User: A leucine on a loop of my target, the small ribosomal subunit protein eS24 from Euryarchaeota, meets a cluster of side chains from a 71-residue minibinder. How do the two fit together?

Target: MEITITSQTENVLLNRKEIGFSITFTGATPSRKMVHAKLAAMLSAPKDQLVIGSLHNRFGLTEITGDARVYTSAEYLKKIEPEYIRKRGMAGEEEGNADAQDAPSGDAAEAS

Starting binder: SSFFEEELEQFDPKTRKIIRQFRDVVKELRRRLYDDEEKFLELIMEIMEKVLKLTGNPDVLKVLLKIVKNQ

Computed backbone of the complex, before any changes:
Amino acid sequence: MEITITSQTENVLLNRKEIGFSITFTGATPSRKMVHAKLAAMLSAPKDQLVIGSLHNRFGLTEITGDARVYTSAEYLKKIEPEYIRKRGMAGEEEGNADAQDAPSGDAAEAS
Amino acid sequence: SSFFEEELEQFDPKTRKIIRQFRDVVKELRRRLYDDEEKFLELIMEIMEKVLKLTGNPDVLKVLLKIVKNQ
């Protein structure tokens, strides 16, 4: 997969950068975990200072658009981001139905 | 609203931008911390102090308090 940073805006009041990005891919849709790891590397940001916000898959295309936030410290990230977003944005799944508090019914295949 | 924008006219453009950003931050924190008023207030006080330092203008405080009250 290939990630392109489409915007970067600094929010000095919240001690974070607000990142827009797009993903192009072949084959299976990339997981949030894969996207998180690659974004962290591209932005040279520690994984515990980066959260993925939303991911929007374009119907019929192999392209995803999304947003992310990079904080100046992991402590400040924990102050601003609620727990469910922290779990989802760093290793979790996309937003589920209704609310994504806990949607893994099925059996999630164990992955890594 | 027009009242908010009229009150901003007394400030320089940099200060107006910071105050508008503060309004957006308050709105986000109200939504994210709806069940923890104490933490909301703690963060807002910290951020208000930062705004006052960035703007260097004590007259901004009144506008910030109105934003917090109205959001």

Model: The structures and binding effects described here are all computed predictions, not experimental findings. That leucine is the target's L13, surrounded by F22 and V25 from binder helix 2 and I47, K50 and V51 from helix 3. The binder's E28, R32 and E46 form salt bridges with the target's R16, E81 and K79, respectively.

User: What does R32->W do in the binder's helix 2?

Model: Predicted binding is about the same, so the parent, meaning the best design so far, stays. Arginine pairs with target E81 but sits near the positive R69. Tryptophan rests against target E81 and P82, perhaps an even trade.

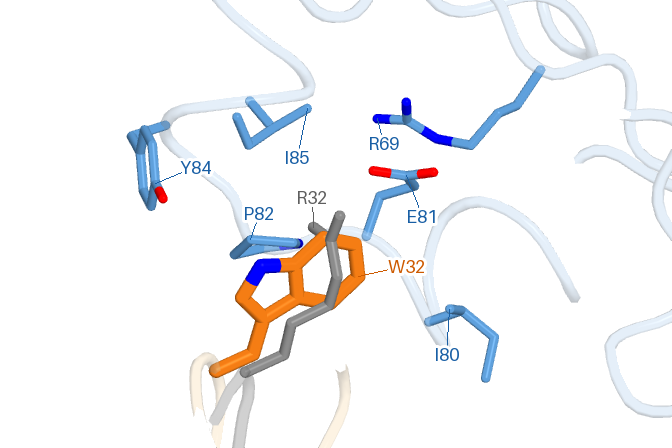
R32->W near target R69, E81 and P82, with the old side chain gray, the new one orange and target residues blue. These views use one predicted model apiece and draw its polar contacts as dashes; the text counts only contacts that most of the models share.

User: And V25->D, on the same helix?

Model: This variant is predicted to bind better and becomes the parent. Valine touches target L13 and L14. Aspartate keeps the L14 contact and hydrogen-bonds to target N11, which binder Q21 now touches too. These gains seem to outweigh the nearby negative charge of target E18.

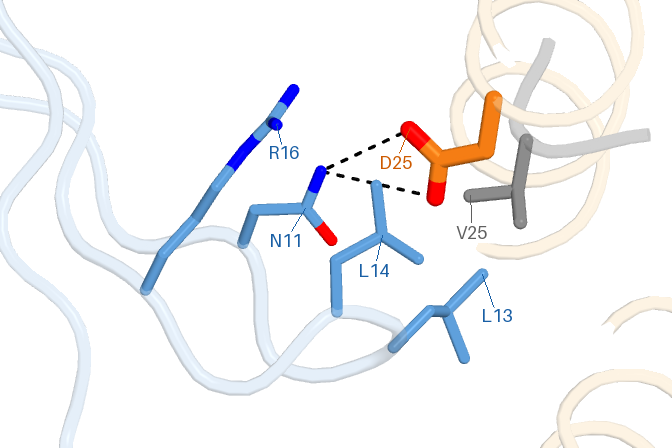
V25->D beside target N11, L13 and L14.

User: What about I47->Y in helix 3?

Model: It is predicted to destabilize the complex severely and is dropped. Isoleucine lies against target L13, while the tyrosine variant cannot be placed reliably. The larger ring may simply not fit.

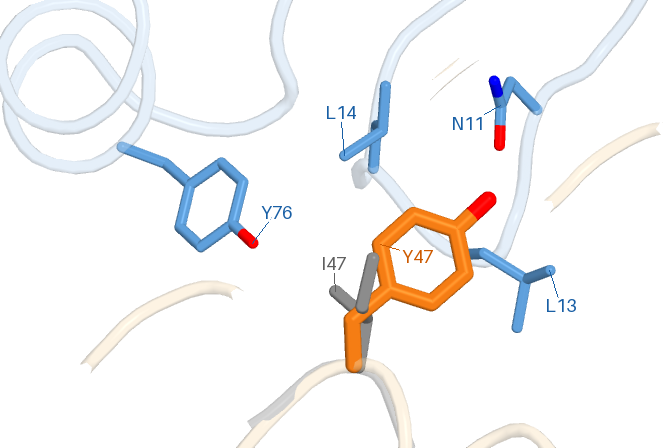
I47->Y with target L13, L14 and Y76.

User: How does E46->W, next door, fare?

Model: The predicted effect is neutral, so E46 stays. Glutamate hydrogen-bonds to target Y76 and pairs with K79. Tryptophan lies against both and I80, apparently replacing polar bonds with packing of similar worth.

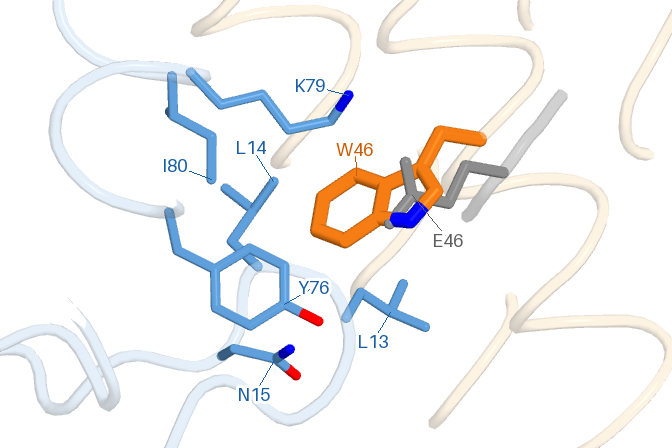
E46->W beside target Y76, K79 and I80.

User: What happens with L33->Y, in the loop after helix 2?

Model: The variant is predicted to bind more tightly and is carried forward. Leucine has no lasting contact, whereas tyrosine hydrogen-bonds to the backbone of target I80 and leans on P82. That foothold probably explains the gain, although binder I47 loses touch with target L13 and some like-charge contacts shift.

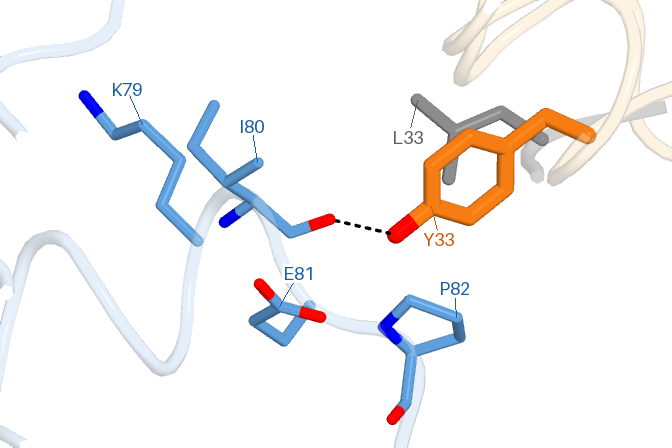
L33->Y near target I80 and P82.

User: And D25->W?

Model: This is a far poorer predicted binder, so D25 remains. Aspartate bonds to target N11 and touches L14, but tryptophan yields no dependable arrangement. Since valine is also accommodated here, bulk is a likely problem.

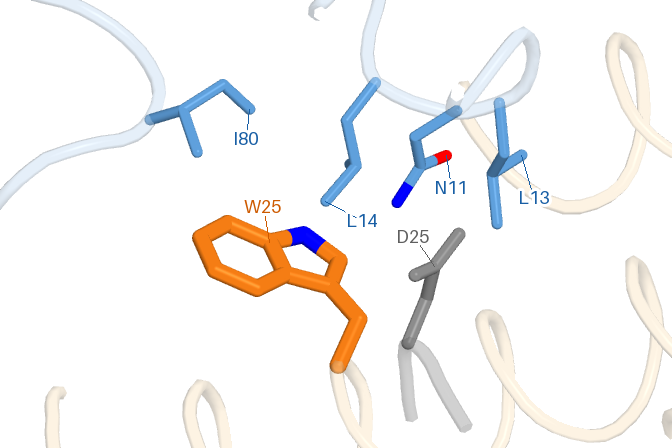
D25->W with target N11, L13 and L14.

User: What of N70->A, in helix 4?

Model: Predicted binding is essentially unchanged, and the parent stays. Neither side chain holds a contact with the target.

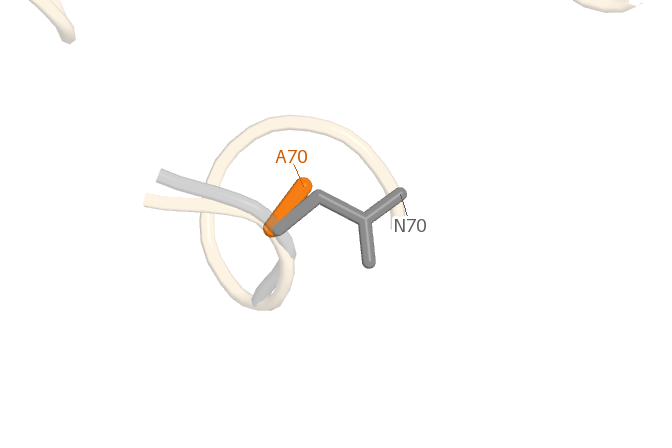
N70->A, with the old binder overlaid on the new pose and no target residue close enough to draw.

User: And V26->A, in helix 2?

Model: It is predicted to bind about as well and is not kept. Neither residue engages the target steadily. Elsewhere, binder I47 regains target L13 while binder Y33 slips off target P82, changes that may cancel.

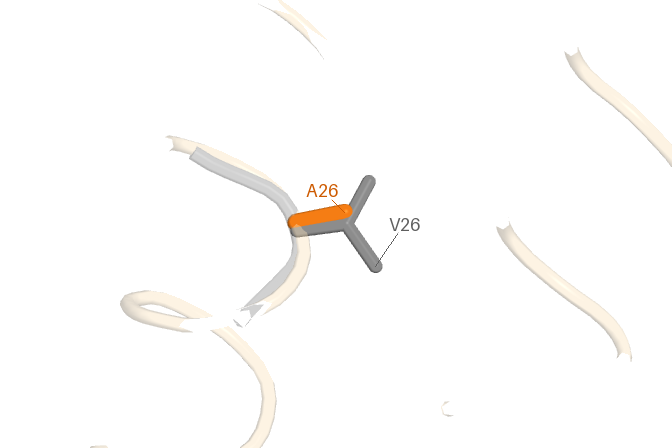
V26->A, with the old binder superimposed on the new pose and no target residue in range.

User: What does Y33->V do?

Model: The predicted effect is negative, so Y33 stays. Valine loses both the bond to the target's I80 backbone and the contact with P82. Binder L29 and I47 pick up packing, but apparently too little to replace tyrosine's reach and hydroxyl.

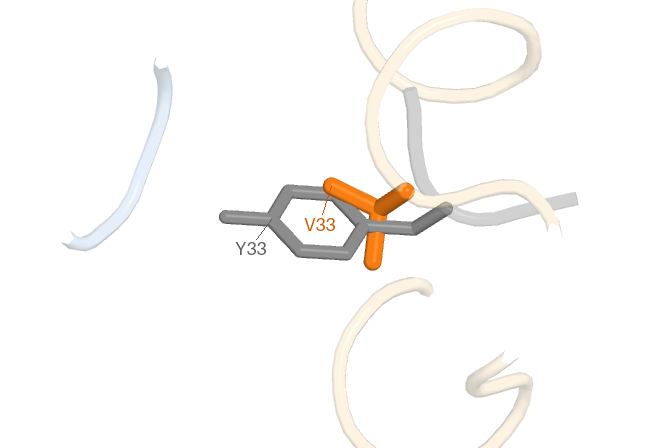
Y33->V, with the old binder laid over the new pose and no target residue near enough to show.

User: How about R32->W on the current parent?

Model: Here it is predicted to stabilize the complex, and it is adopted. Arginine pairs with target E81 but now lies near both R16 and R69, which share its charge. Tryptophan removes that repulsion and spreads across target R69, I80, E81, P82 and I85. The same edit is neutral without D25 and Y33, so context matters. Neighboring Y33 may help seat the ring, though no variant isolates that.

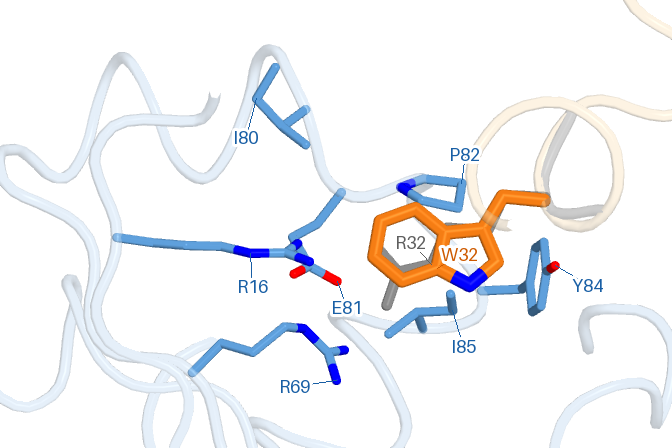
R32->W among target R69, I80, E81, P82 and I85, with the old binder overlaid on the new pose.

User: And E28->W, a helical turn away?

Model: The variant is predicted to bind worse and is set aside. The salt bridge to target R16 gives way to packing against R16, R69, I80 and E81. Binder W32 meanwhile loses R69, I80 and E81, suggesting that the rings compete for one surface.

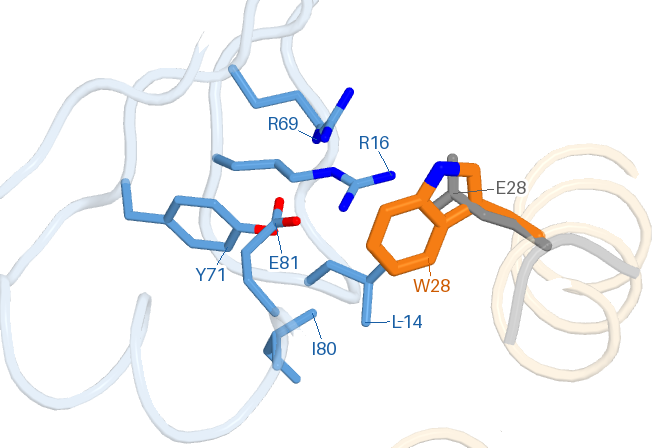
E28->W near target R16, R69, I80 and E81.

User: What about E28->K?

Model: It is predicted to bind more weakly, so E28 remains. Lysine pairs with target E18 but puts a positive charge beside R16. Both replacements sacrifice the bridge to R16, which is plausibly their shared cost.

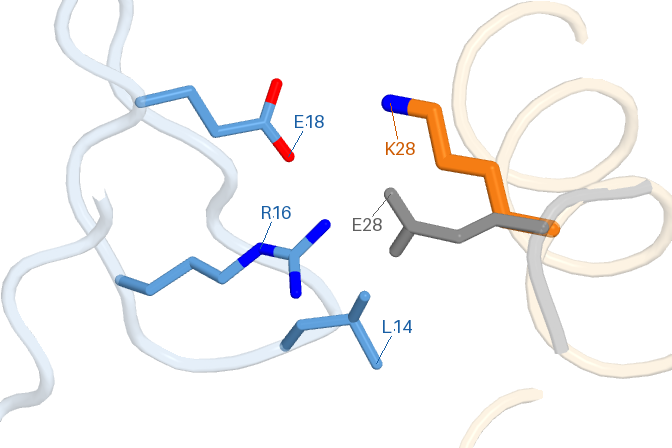
E28->K with target R16 and E18.

User: How does F22->Y, in helix 2, compare?

Model: Predicted binding holds level, and F22 stays. Phenylalanine only grazes target L13 in this parent. Tyrosine makes fuller contact, without evident benefit.

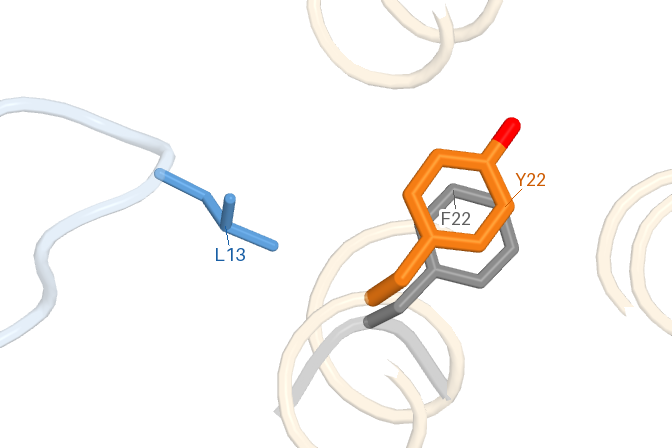
F22->Y beside target L13.

User: And Y34->M, in the loop?

Model: The predicted effect is negligible, leaving the parent as it is. Neither residue has a persistent partner on the target.

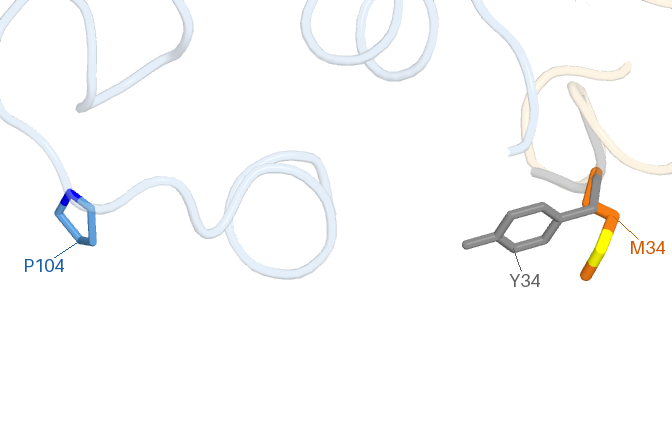
Y34->M with target P104.

User: What does L43->V do in helix 3?

Model: It gives a comparable predicted binder and is not adopted. Leucine touches target K79 and I80, while the shorter valine keeps only I80, so the packing against K79 seems dispensable.

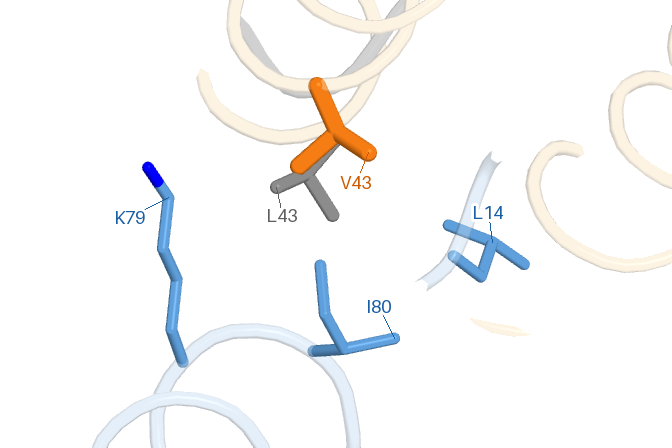
L43->V near target K79 and I80.

User: And K27->R, in helix 2?

Model: The complex is predicted to be about as stable, so K27 stays. The charge is conserved, and neither side chain settles against the target.

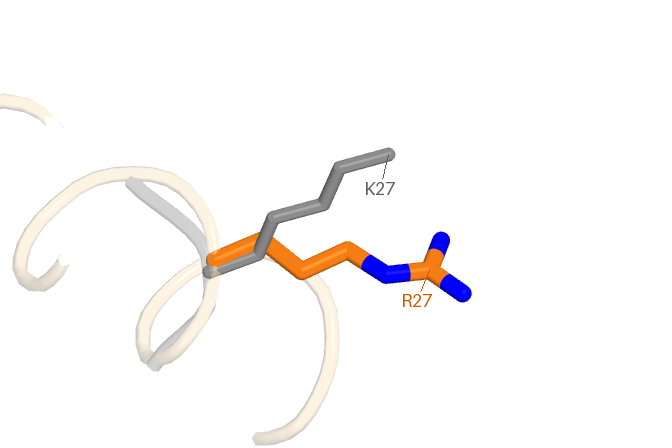
K27->R, with no target residue within drawing distance.

User: What happens with Y33->G, back in the loop?

Model: This variant is a poorer predicted binder, so Y33 is retained. Tyrosine bonds to the backbone of target I80 and rests on P82, whereas glycine only skims P82 and Y84. Binder Y34 takes over both of the tyrosine's contacts and I47 meets target L14, but binder K39 loses its bond to the backbone of target K79. The compensation appears incomplete.

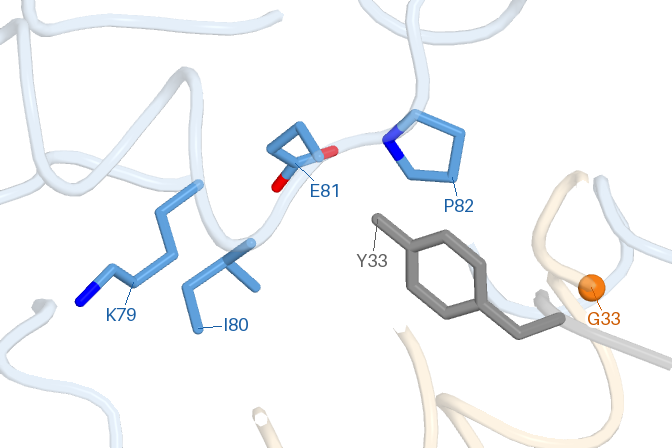
Y33->G near target K79, I80 and P82.

User: What about R31->H, in helix 2?

Model: The variant is predicted to bind far worse and is discarded. Arginine just brushes target Y84. Histidine rests on target P82, while binder W32 loses target R69, I80 and I85. The damage may therefore be indirect, through unseating the tryptophan.

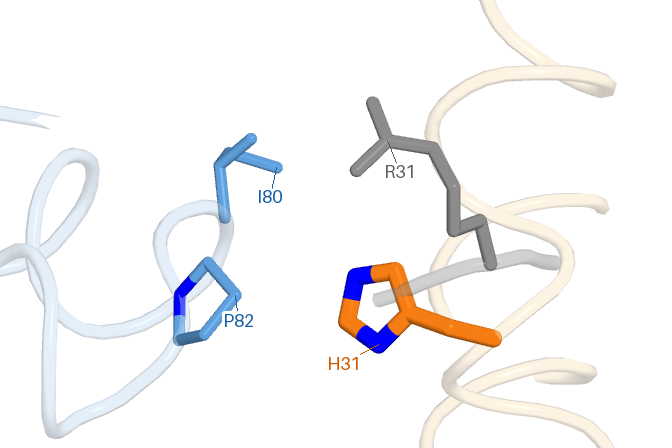
R31->H near target I80 and P82, with the old binder overlaid on the new pose.

User: Which design is best overall?

Model: It is the one carrying V25->D, L33->Y and R32->W, which is predicted to bind far better than the starting binder and has a confidently modelled interface.

Final binder: SSFFEEELEQFDPKTRKIIRQFRDDVKELRRWYYDDEEKFLELIMEIMEKVLKLTGNPDVLKVLLKIVKNQ

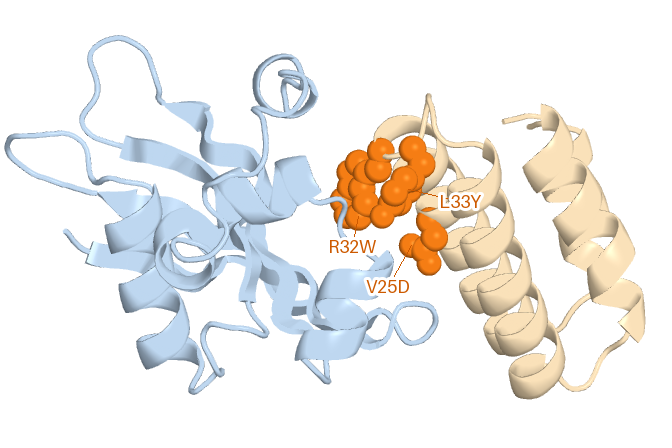
The whole final complex, with the target pale blue, the binder pale orange and the side chains that differ from the start as orange spheres.

User: So what does this target want from a binder?

Model: The predictions favor a binder that covers both the target's L13 loop and its stretch from K79 to I85. At the first, they favor a small polar side chain at binder position 25, where aspartate bonds to target N11, while binder Q21, K50 and V51 pack around L13. At the second, they favor a broad aromatic ring at binder position 32, together with a tyrosine at 33 that reaches the target's I80 backbone. Binder K39, L43 and E46 add contacts there, although 43 tolerates valine and 46 tryptophan. Between the patches, an acidic residue at binder position 28 suits target R16.

They disfavor large rings at binder positions 25 and 47, a positive charge or a competing ring at 28, small residues at 33, and histidine in place of R31.